# Fitting an antibody to a mixed hydrophobic and charged surface

The site on this stress responsive alpha/beta barrel protein from Capnocytophaga mixes hydrophobic side chains with acidic and basic ones. A binder must cover the oily groups without stranding charges away from water or a partner.

Target: MRKLTFLAGALIALVLTACGKKAPVLYDKEGFKETIALFNDSPVKDKEFLLVYFQSEKALEDNTLHFGRFIYPDNDKMVKQEFNFPKEWKDATALDNVKKEGEFFKLKDINTDKVVEKVKEGIEKFKDEFPDYENFNVSCIFLESDGTAGGYKVGFRMEFTEIGKGKSYQRIGRKRTVTTTYYRVLAEQKDGEWTFESEEK

Starting antibody Fv: VH: EVQLQQSGPVLVKPGASVKISCKASGYTFTDYKMHWVRQSNGKSLEWIGRIGIRLYDDSYKHNFKDKASLTVDKSSSTAYMELHSLTSEDSAVYYCARDPYDYWGQGTTLTVSS VL: QAVVTQESALTTSPGETVTLTCRSSTGDVREGHKVNWVQEKPDHLFTGLIAGTRYRLPGVPARFSGSLIGDKAALTITGAQTEDEAIYFCALRDRPITVFGGGTKLTVL

Backbone model:
């Protein structure tokens, strides 16, 4: 059943590529390559970016592209433009008090394999420093200009659980309810080193 | 020490727009989100929205999503709120507050008068 | 969205213990609401007291504490002082928004 349903789902996804797409996984190499490729035919394809940000839905186990945010210069202003998968674009909004300074990067400058490798590097660094956690899920990847032409830094957000404490089961009558306690960090590089900031303080 | 210094009081006509500033000092500006809150008639507090300075992520209360626009200038450690299409119902004292509401600006009185 | 309800006014005396409460219309107040308590003194001076339901912010006197009591959040002032006369607001995080209570005017006679 599931194998046939999955194969039919995959064929429907290929047919529905013209009408609707299956969301790519954000932090695996194929999924991130597909994510970037999506924007090569979009309103932002030729922009120079200060920031490119991708996010999944808020569910703990969701690691697919749901939302994008793009910050780029437009004339003398920086603008923010946001995207909801599969094809919903919001109008660009001026960031009147964010000045155009330095150099930026383009979609073509993004090495998708290296971005994913960098995210995995950050996850391993976190595991080494904080060994009591498991069930890591990357819910956000972002690229920020480093001020040089085509240069950028990689950051990400992830959720995780304490070893042995992630899920709890409750029964009320015949109904079974699952509750998941999780933590969240924003990971980015400062002065060449990974830093991790809790987001649920 | 941590300070949030807001721009001065504003008197405008209905239909106008206004931009209120909130200059932060005494801490690393990009490490904290900034909230905006208004107080009408010296009584209730109403949350308007918040902006994450690091990643430009903003969120608004539903009734303010077309009324308010939140921005930041990282180089000057200043947060801004622009309010549009003002009516007399928007007359209030407006505050910036650092997440988790530990430090607040002194308030900016907005008067919208016909 | 939630309506957050607080006592309109409370009166206490110096040295007494007083507890202010914060209730949500949508159900029990829980740790995940990350309740904030904020003090407003007469010249529109707002200061944070408690964040994350129970964590006293730096510089806040030890007599202030936050907790959950039953289905409500609570701010307890143990040994109230005359300088504690103020308006106290609670705020609940109902992600992504914050909902403030109506405020409690505390009088210390």

H: and L: mark the binder's heavy and light chains, and target residues have no prefix. Numbering is sequential along each chain. All structures and changes in binding here come from computation, not experiment.

## 1. H:L55I

Q: What does the isomer swap H:L55I do in CDR-H2?

A: Predicted affinity is far lower. The leucine rests against L51, Y53, F142 and L186, with a backbone hydrogen bond to R69. Isoleucine yields no reliable model of the complex, perhaps because branching nearer the backbone fits poorly. The starting antibody remains the working design.

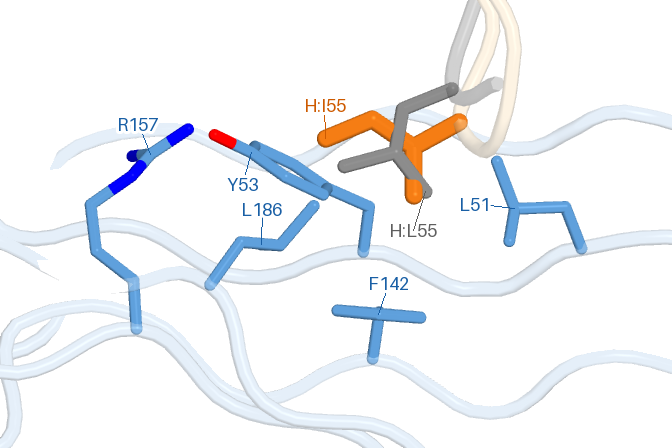
H:L55I is shown with the old side chain in gray, the new in orange, and target residues L51, Y53, F142, R157 and L186 in blue. Here and below, any dashes link polar atoms that lie close in one sampled model; the text counts only contacts that most of the models share.

## 2. H:G52Y

Q: What happens when H:G52Y adds a ring to the same loop?

A: Predicted affinity is higher, and the substitution is kept. Glycine has no lasting contact, while tyrosine grazes L186 and E199. The binder also shifts, bringing H:Y56 against L51 and H:D57 into a salt bridge with R69, so the benefit may be largely indirect.

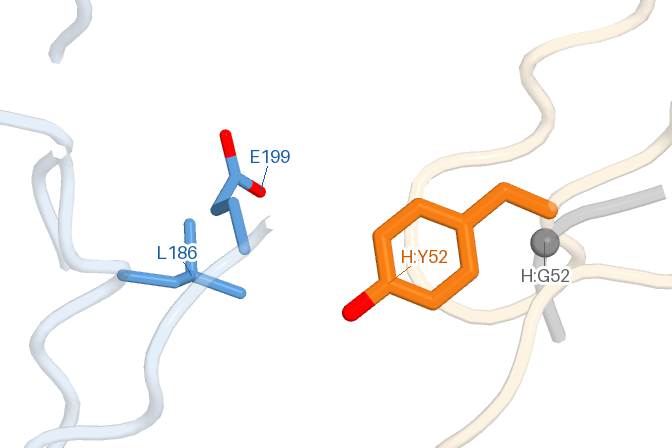
H:G52Y is shown with L186 and E199.

## 3. H:R54K

Q: How does lysine compare with arginine in H:R54K?

A: Predicted affinity is about the same, so arginine stays. Both form a salt bridge from CDR-H2 to E188, and lysine also lies against that glutamate. Either cation seems to serve.

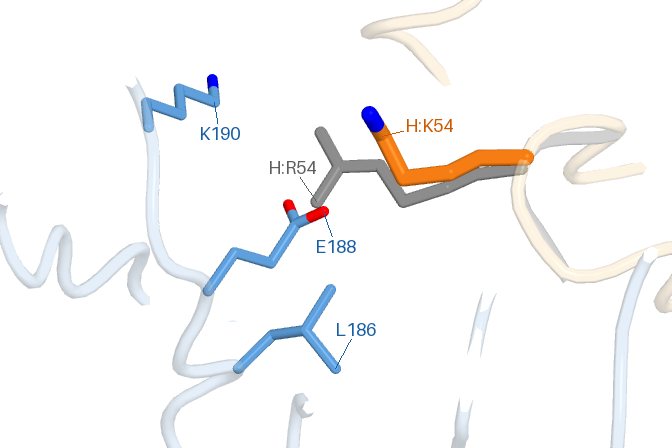
H:R54K appears with L186, E188 and K190.

## 4. H:P100N and L:R30Y

Q: What comes of pairing H:P100N in CDR-H3 with L:R30Y in CDR-L1?

A: Predicted affinity hardly moves, and neither is kept. Asparagine sits against K201 as proline does. The tyrosine trades arginine's hydrogen bond to Q170 for packing against Q170, I172 and T179, possibly an even exchange.

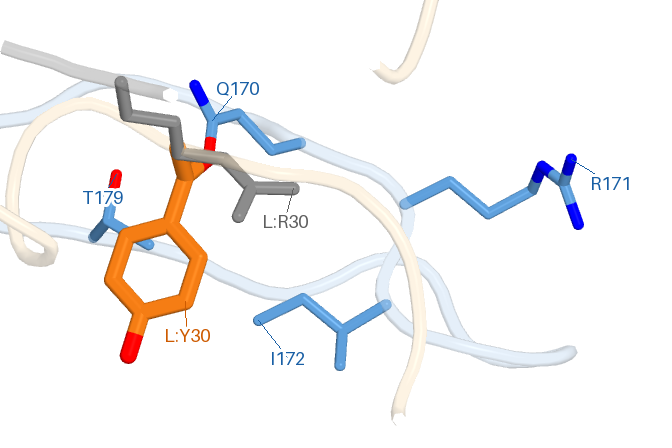
L:R30Y is drawn with Q170, R171, I172 and T179.

## 5. H:L55F, H:D99Q and L:T98S

Q: How does the design fare with H:L55F, H:D99Q and L:T98S?

A: Predicted affinity is higher, and all three join the working design. Phenylalanine retains leucine's contacts with Y53, F142 and L186, a patch that plausibly suits a ring, though the backbone bond to R69 goes. H:Q99 hydrogen bonds to the backbone of K201, which aspartate only brushes. Neither L:T98 nor L:S98 has a steady partner.

Elsewhere, H:Y52 packs and hydrogen bonds with E199, H:K19 gains a salt bridge to D96, and H:Y56 leaves L51. No single substitution can take the credit.

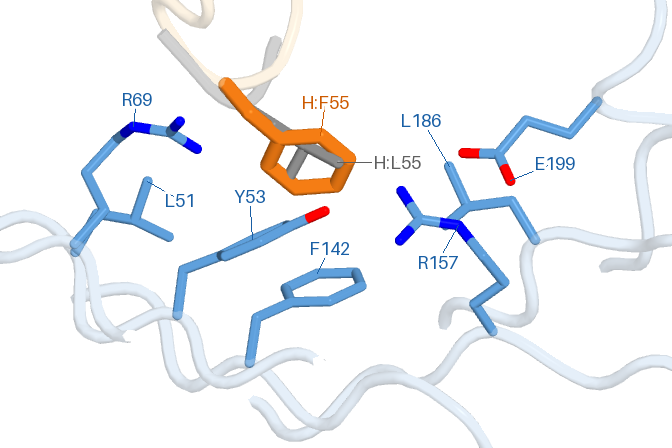
H:L55F is shown among target residues including Y53, R69, F142 and L186.

## 6. L:Y55K and L:P96K

Q: What do two new lysines, L:Y55K and L:P96K, do?

A: They give higher predicted affinity and are carried forward. Neither original residue holds a target contact, nor does L:K55, and L:K96 sits near the like charge of R69. H:P100 gains packing against K201, and L:R95 is no longer close to R184, possibly easing repulsion. The lysines' own contacts do not explain the gain.

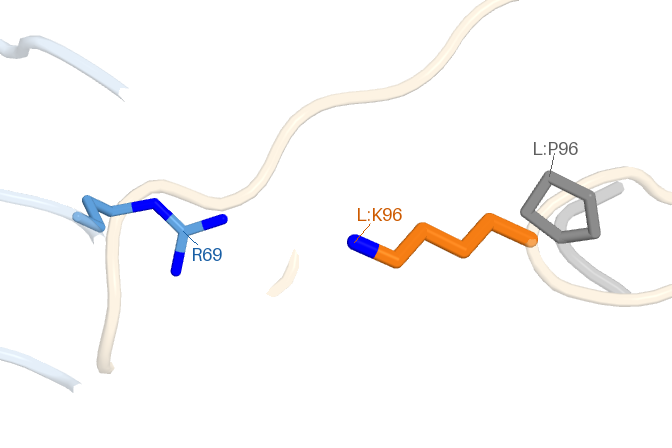
L:P96K appears with R69.

## 7. H:Y52A, H:R54T and L:D28K

Q: What follows from H:Y52A, H:R54T and L:D28K together?

A: Predicted affinity is much lower, and the set is dropped. All three positions lose their partners: E199 for H:Y52, E144 and E188 for H:R54, and I172 for L:D28. The binder shifts, H:Y32 and H:P100 leave K201, and H:E82 approaches the like charge of D96. The losses probably add up.

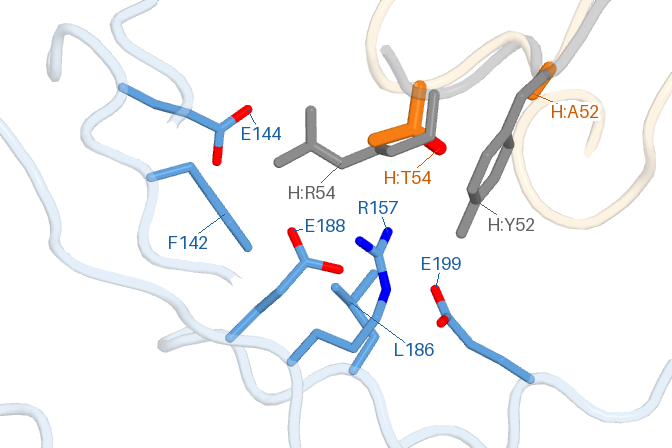
H:R54T and H:Y52A are drawn with F142, E144, R157, L186, E188 and E199.

## 8. H:R54K, H:F55A and H:P100E

Q: What is the effect of H:R54K, H:F55A and H:P100E?

A: The trio has far lower predicted affinity and is discarded. No dependable structure emerges to compare with the old salt bridges and packing. Since H:R54K alone is tolerated in trial 3, suspicion falls on removing the ring from Y53, F142 and L186, although replacing the proline against K201 may also matter.

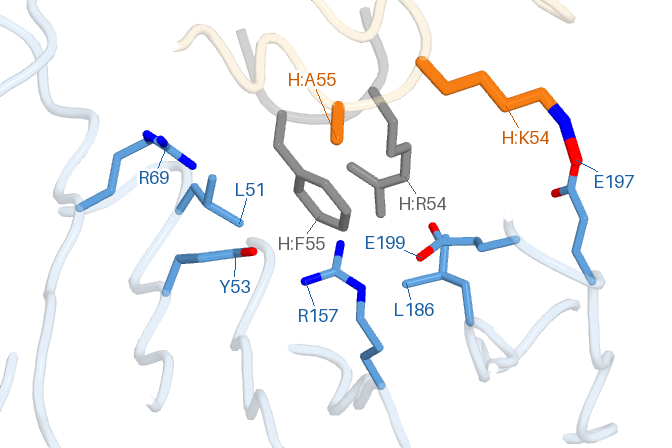
H:F55A and H:R54K appear with target residues including L51, Y53 and L186.

## 9. H:R54K

Q: How does H:R54K behave alone in the current working design?

A: Predicted affinity is essentially unchanged, and arginine remains. Lysine preserves the salt bridges to E144 and E188 and adds packing against F142 and L186, while H:E82 nears D96. This suggests that the other substitutions drive the loss in trial 8.

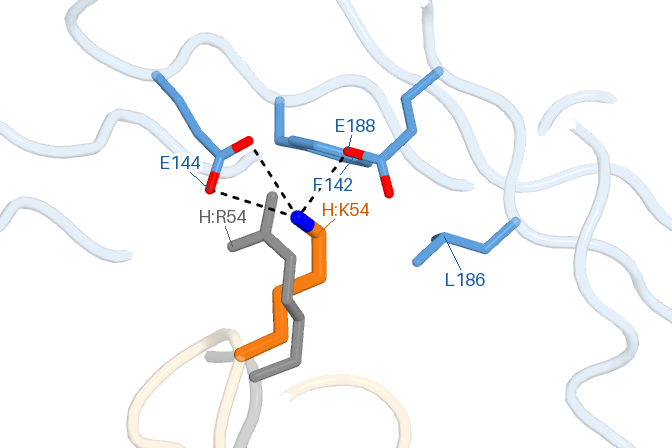
H:R54K is shown with F142, E144, L186 and E188.

## 10. H:Y52K, H:R54W and L:D28V

Q: What if H:Y52K and H:R54W switch the places of ring and cation, alongside L:D28V?

A: Predicted affinity is far lower, so none is kept. H:K52 gives up tyrosine's hold on E199 and lies near the positive R157. Tryptophan replaces the salt bridges with packing against F142, E144 and E188 and a hydrogen bond to E144. Valine keeps aspartate's contact with I172, and framework contacts rearrange around N97. The heavy chain substitutions seem the likelier cause.

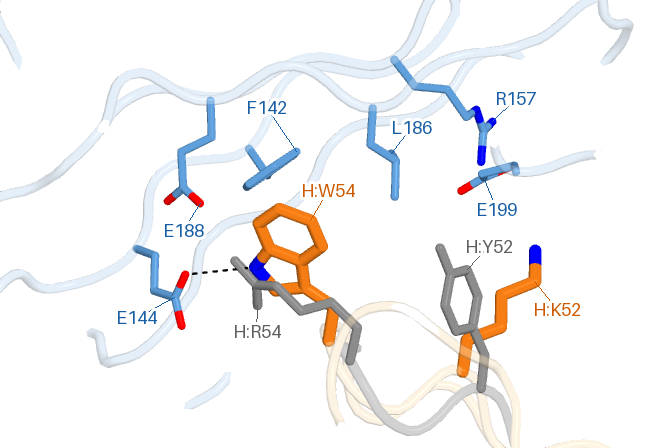
H:R54W and H:Y52K are drawn with F142, E144, R157, L186, E188 and E199.

## 11. H:R54M, H:Q99E and L:R93K

Q: Where do H:R54M, H:Q99E and L:R93K leave the design?

A: Predicted affinity stays about level, and the working design stands. Methionine loses the salt bridges but lies against L186 and E188, suggesting that flexible packing can substitute for charge. H:E99 skims K201 as glutamine now does, and L:K93 loses a faint contact with E200. H:D31 nears the like charge of E188, and contacts around N97 rearrange.

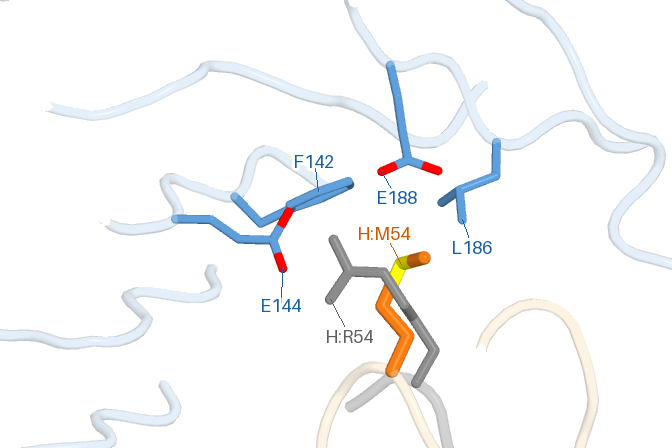
H:R54M appears with F142, E144, L186 and E188.

## 12. L:R54S

Q: What does removing a CDR-L2 charge through L:R54S do?

A: It leaves predicted affinity much the same and is not adopted. Neither side chain steadily engages the target, which probably explains the indifference.

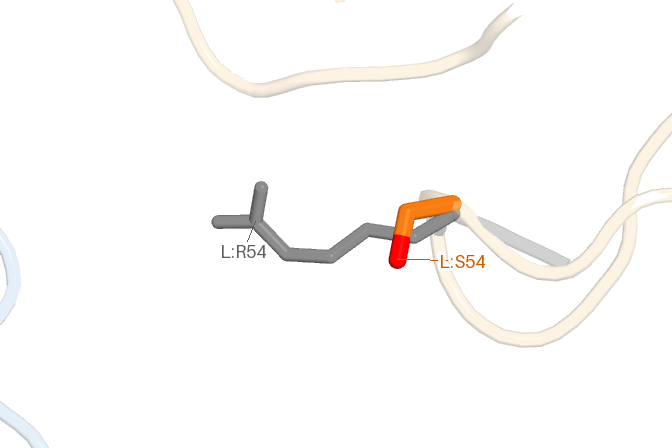
L:R54S is shown with no target residue near enough to draw.

## 13. L:G32D, L:K34Y and L:V35A

Q: How does the design respond to L:G32D, L:K34Y and L:V35A in CDR-L1?

A: Predicted affinity is similar, and the set is left behind. Tyrosine exchanges lysine's salt bridge with E200 for a hydrogen bond to Y182, which may compensate. The other two positions lack stable contacts before and after.

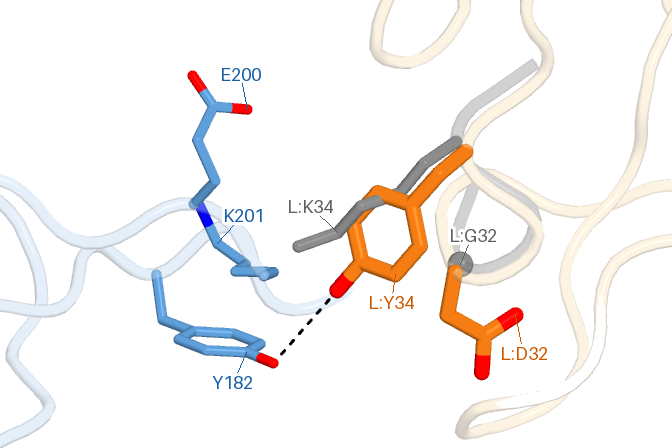
L:K34Y and L:G32D are drawn with Y182, E200 and K201.

## 14. H:R54K and L:E31T

Q: What happens when H:R54K comes with L:E31T?

A: Little changes in predicted affinity, so neither is retained. Lysine again keeps both salt bridges and reaches F142 and L186. Glutamate only brushes T179, and threonine is similarly peripheral at Q170 and T179.

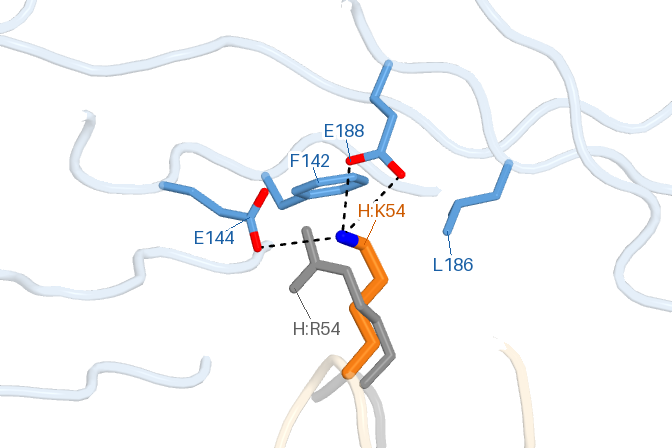
H:R54K is shown beside F142, E144, L186 and E188.

## 15. H:D31E, H:R54Y and L:K34M

Q: What results from H:D31E, H:R54Y and L:K34M?

A: Predicted affinity is lower, and the working design is unchanged. H:E31 gains salt bridges to K190 and K201 but remains near the negative E197. H:Y54 packs broadly, including against F142 and L186, yet offers E144 and E188 hydrogen bonds in place of salt bridges. L:M34 merely grazes E200, lysine's ionic partner. The lost charge pairs may outweigh the new ones.

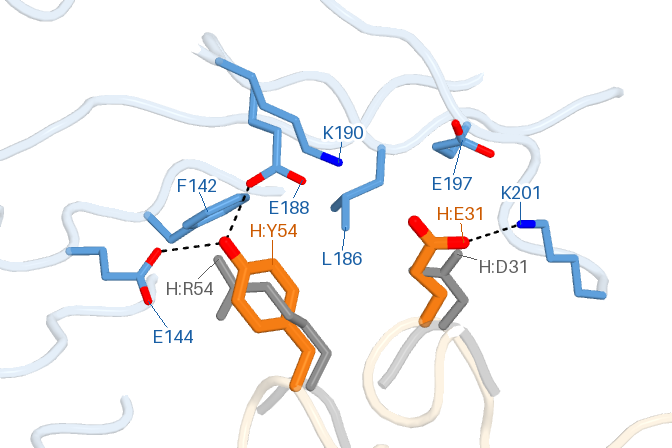
H:R54Y and H:D31E appear with target residues including E144, E188, K190, E197 and K201.

## What this target wants

The best design comes from trial 6, with far higher predicted affinity than the start and a confidently modelled interface. It carries H:G52Y, H:L55F, H:D99Q, L:Y55K, L:P96K and L:T98S.

Final design: VH: EVQLQQSGPVLVKPGASVKISCKASGYTFTDYKMHWVRQSNGKSLEWIGRIYIRFYDDSYKHNFKDKASLTVDKSSSTAYMELHSLTSEDSAVYYCARQPYDYWGQGTTLTVSS VL: QAVVTQESALTTSPGETVTLTCRSSTGDVREGHKVNWVQEKPDHLFTGLIAGTRKRLPGVPARFSGSLIGDKAALTITGAQTEDEAIYFCALRDRKISVFGGGTKLTVL

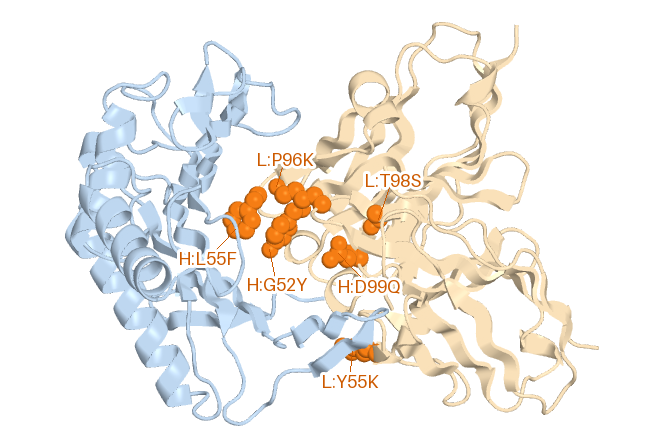
The final complex shows the target in pale blue, the binder in pale orange, and side chains that differ from the start as orange spheres.

The predictions favor an interface built around CDR-H2. H:F55 covers Y53, F142 and L186, while H:Y56 meets I71, L95 and V98. H:Y52, the only gain traced to a single substitution, supplies packing and a hydrogen bond at E199. Complementary charges surround these rings: H:D57 with R69, H:D58 with K80, H:R54 with E144 and E188, and, from the light chain, L:K34 with E200.

At H:54 the predictions favor a long, flexible side chain: arginine, lysine or, in one combination, methionine. They disfavor isoleucine at H:55. Alanine there, alanine or lysine at H:52, and threonine or an aromatic residue at H:54 also look best avoided, though each is seen only alongside other substitutions.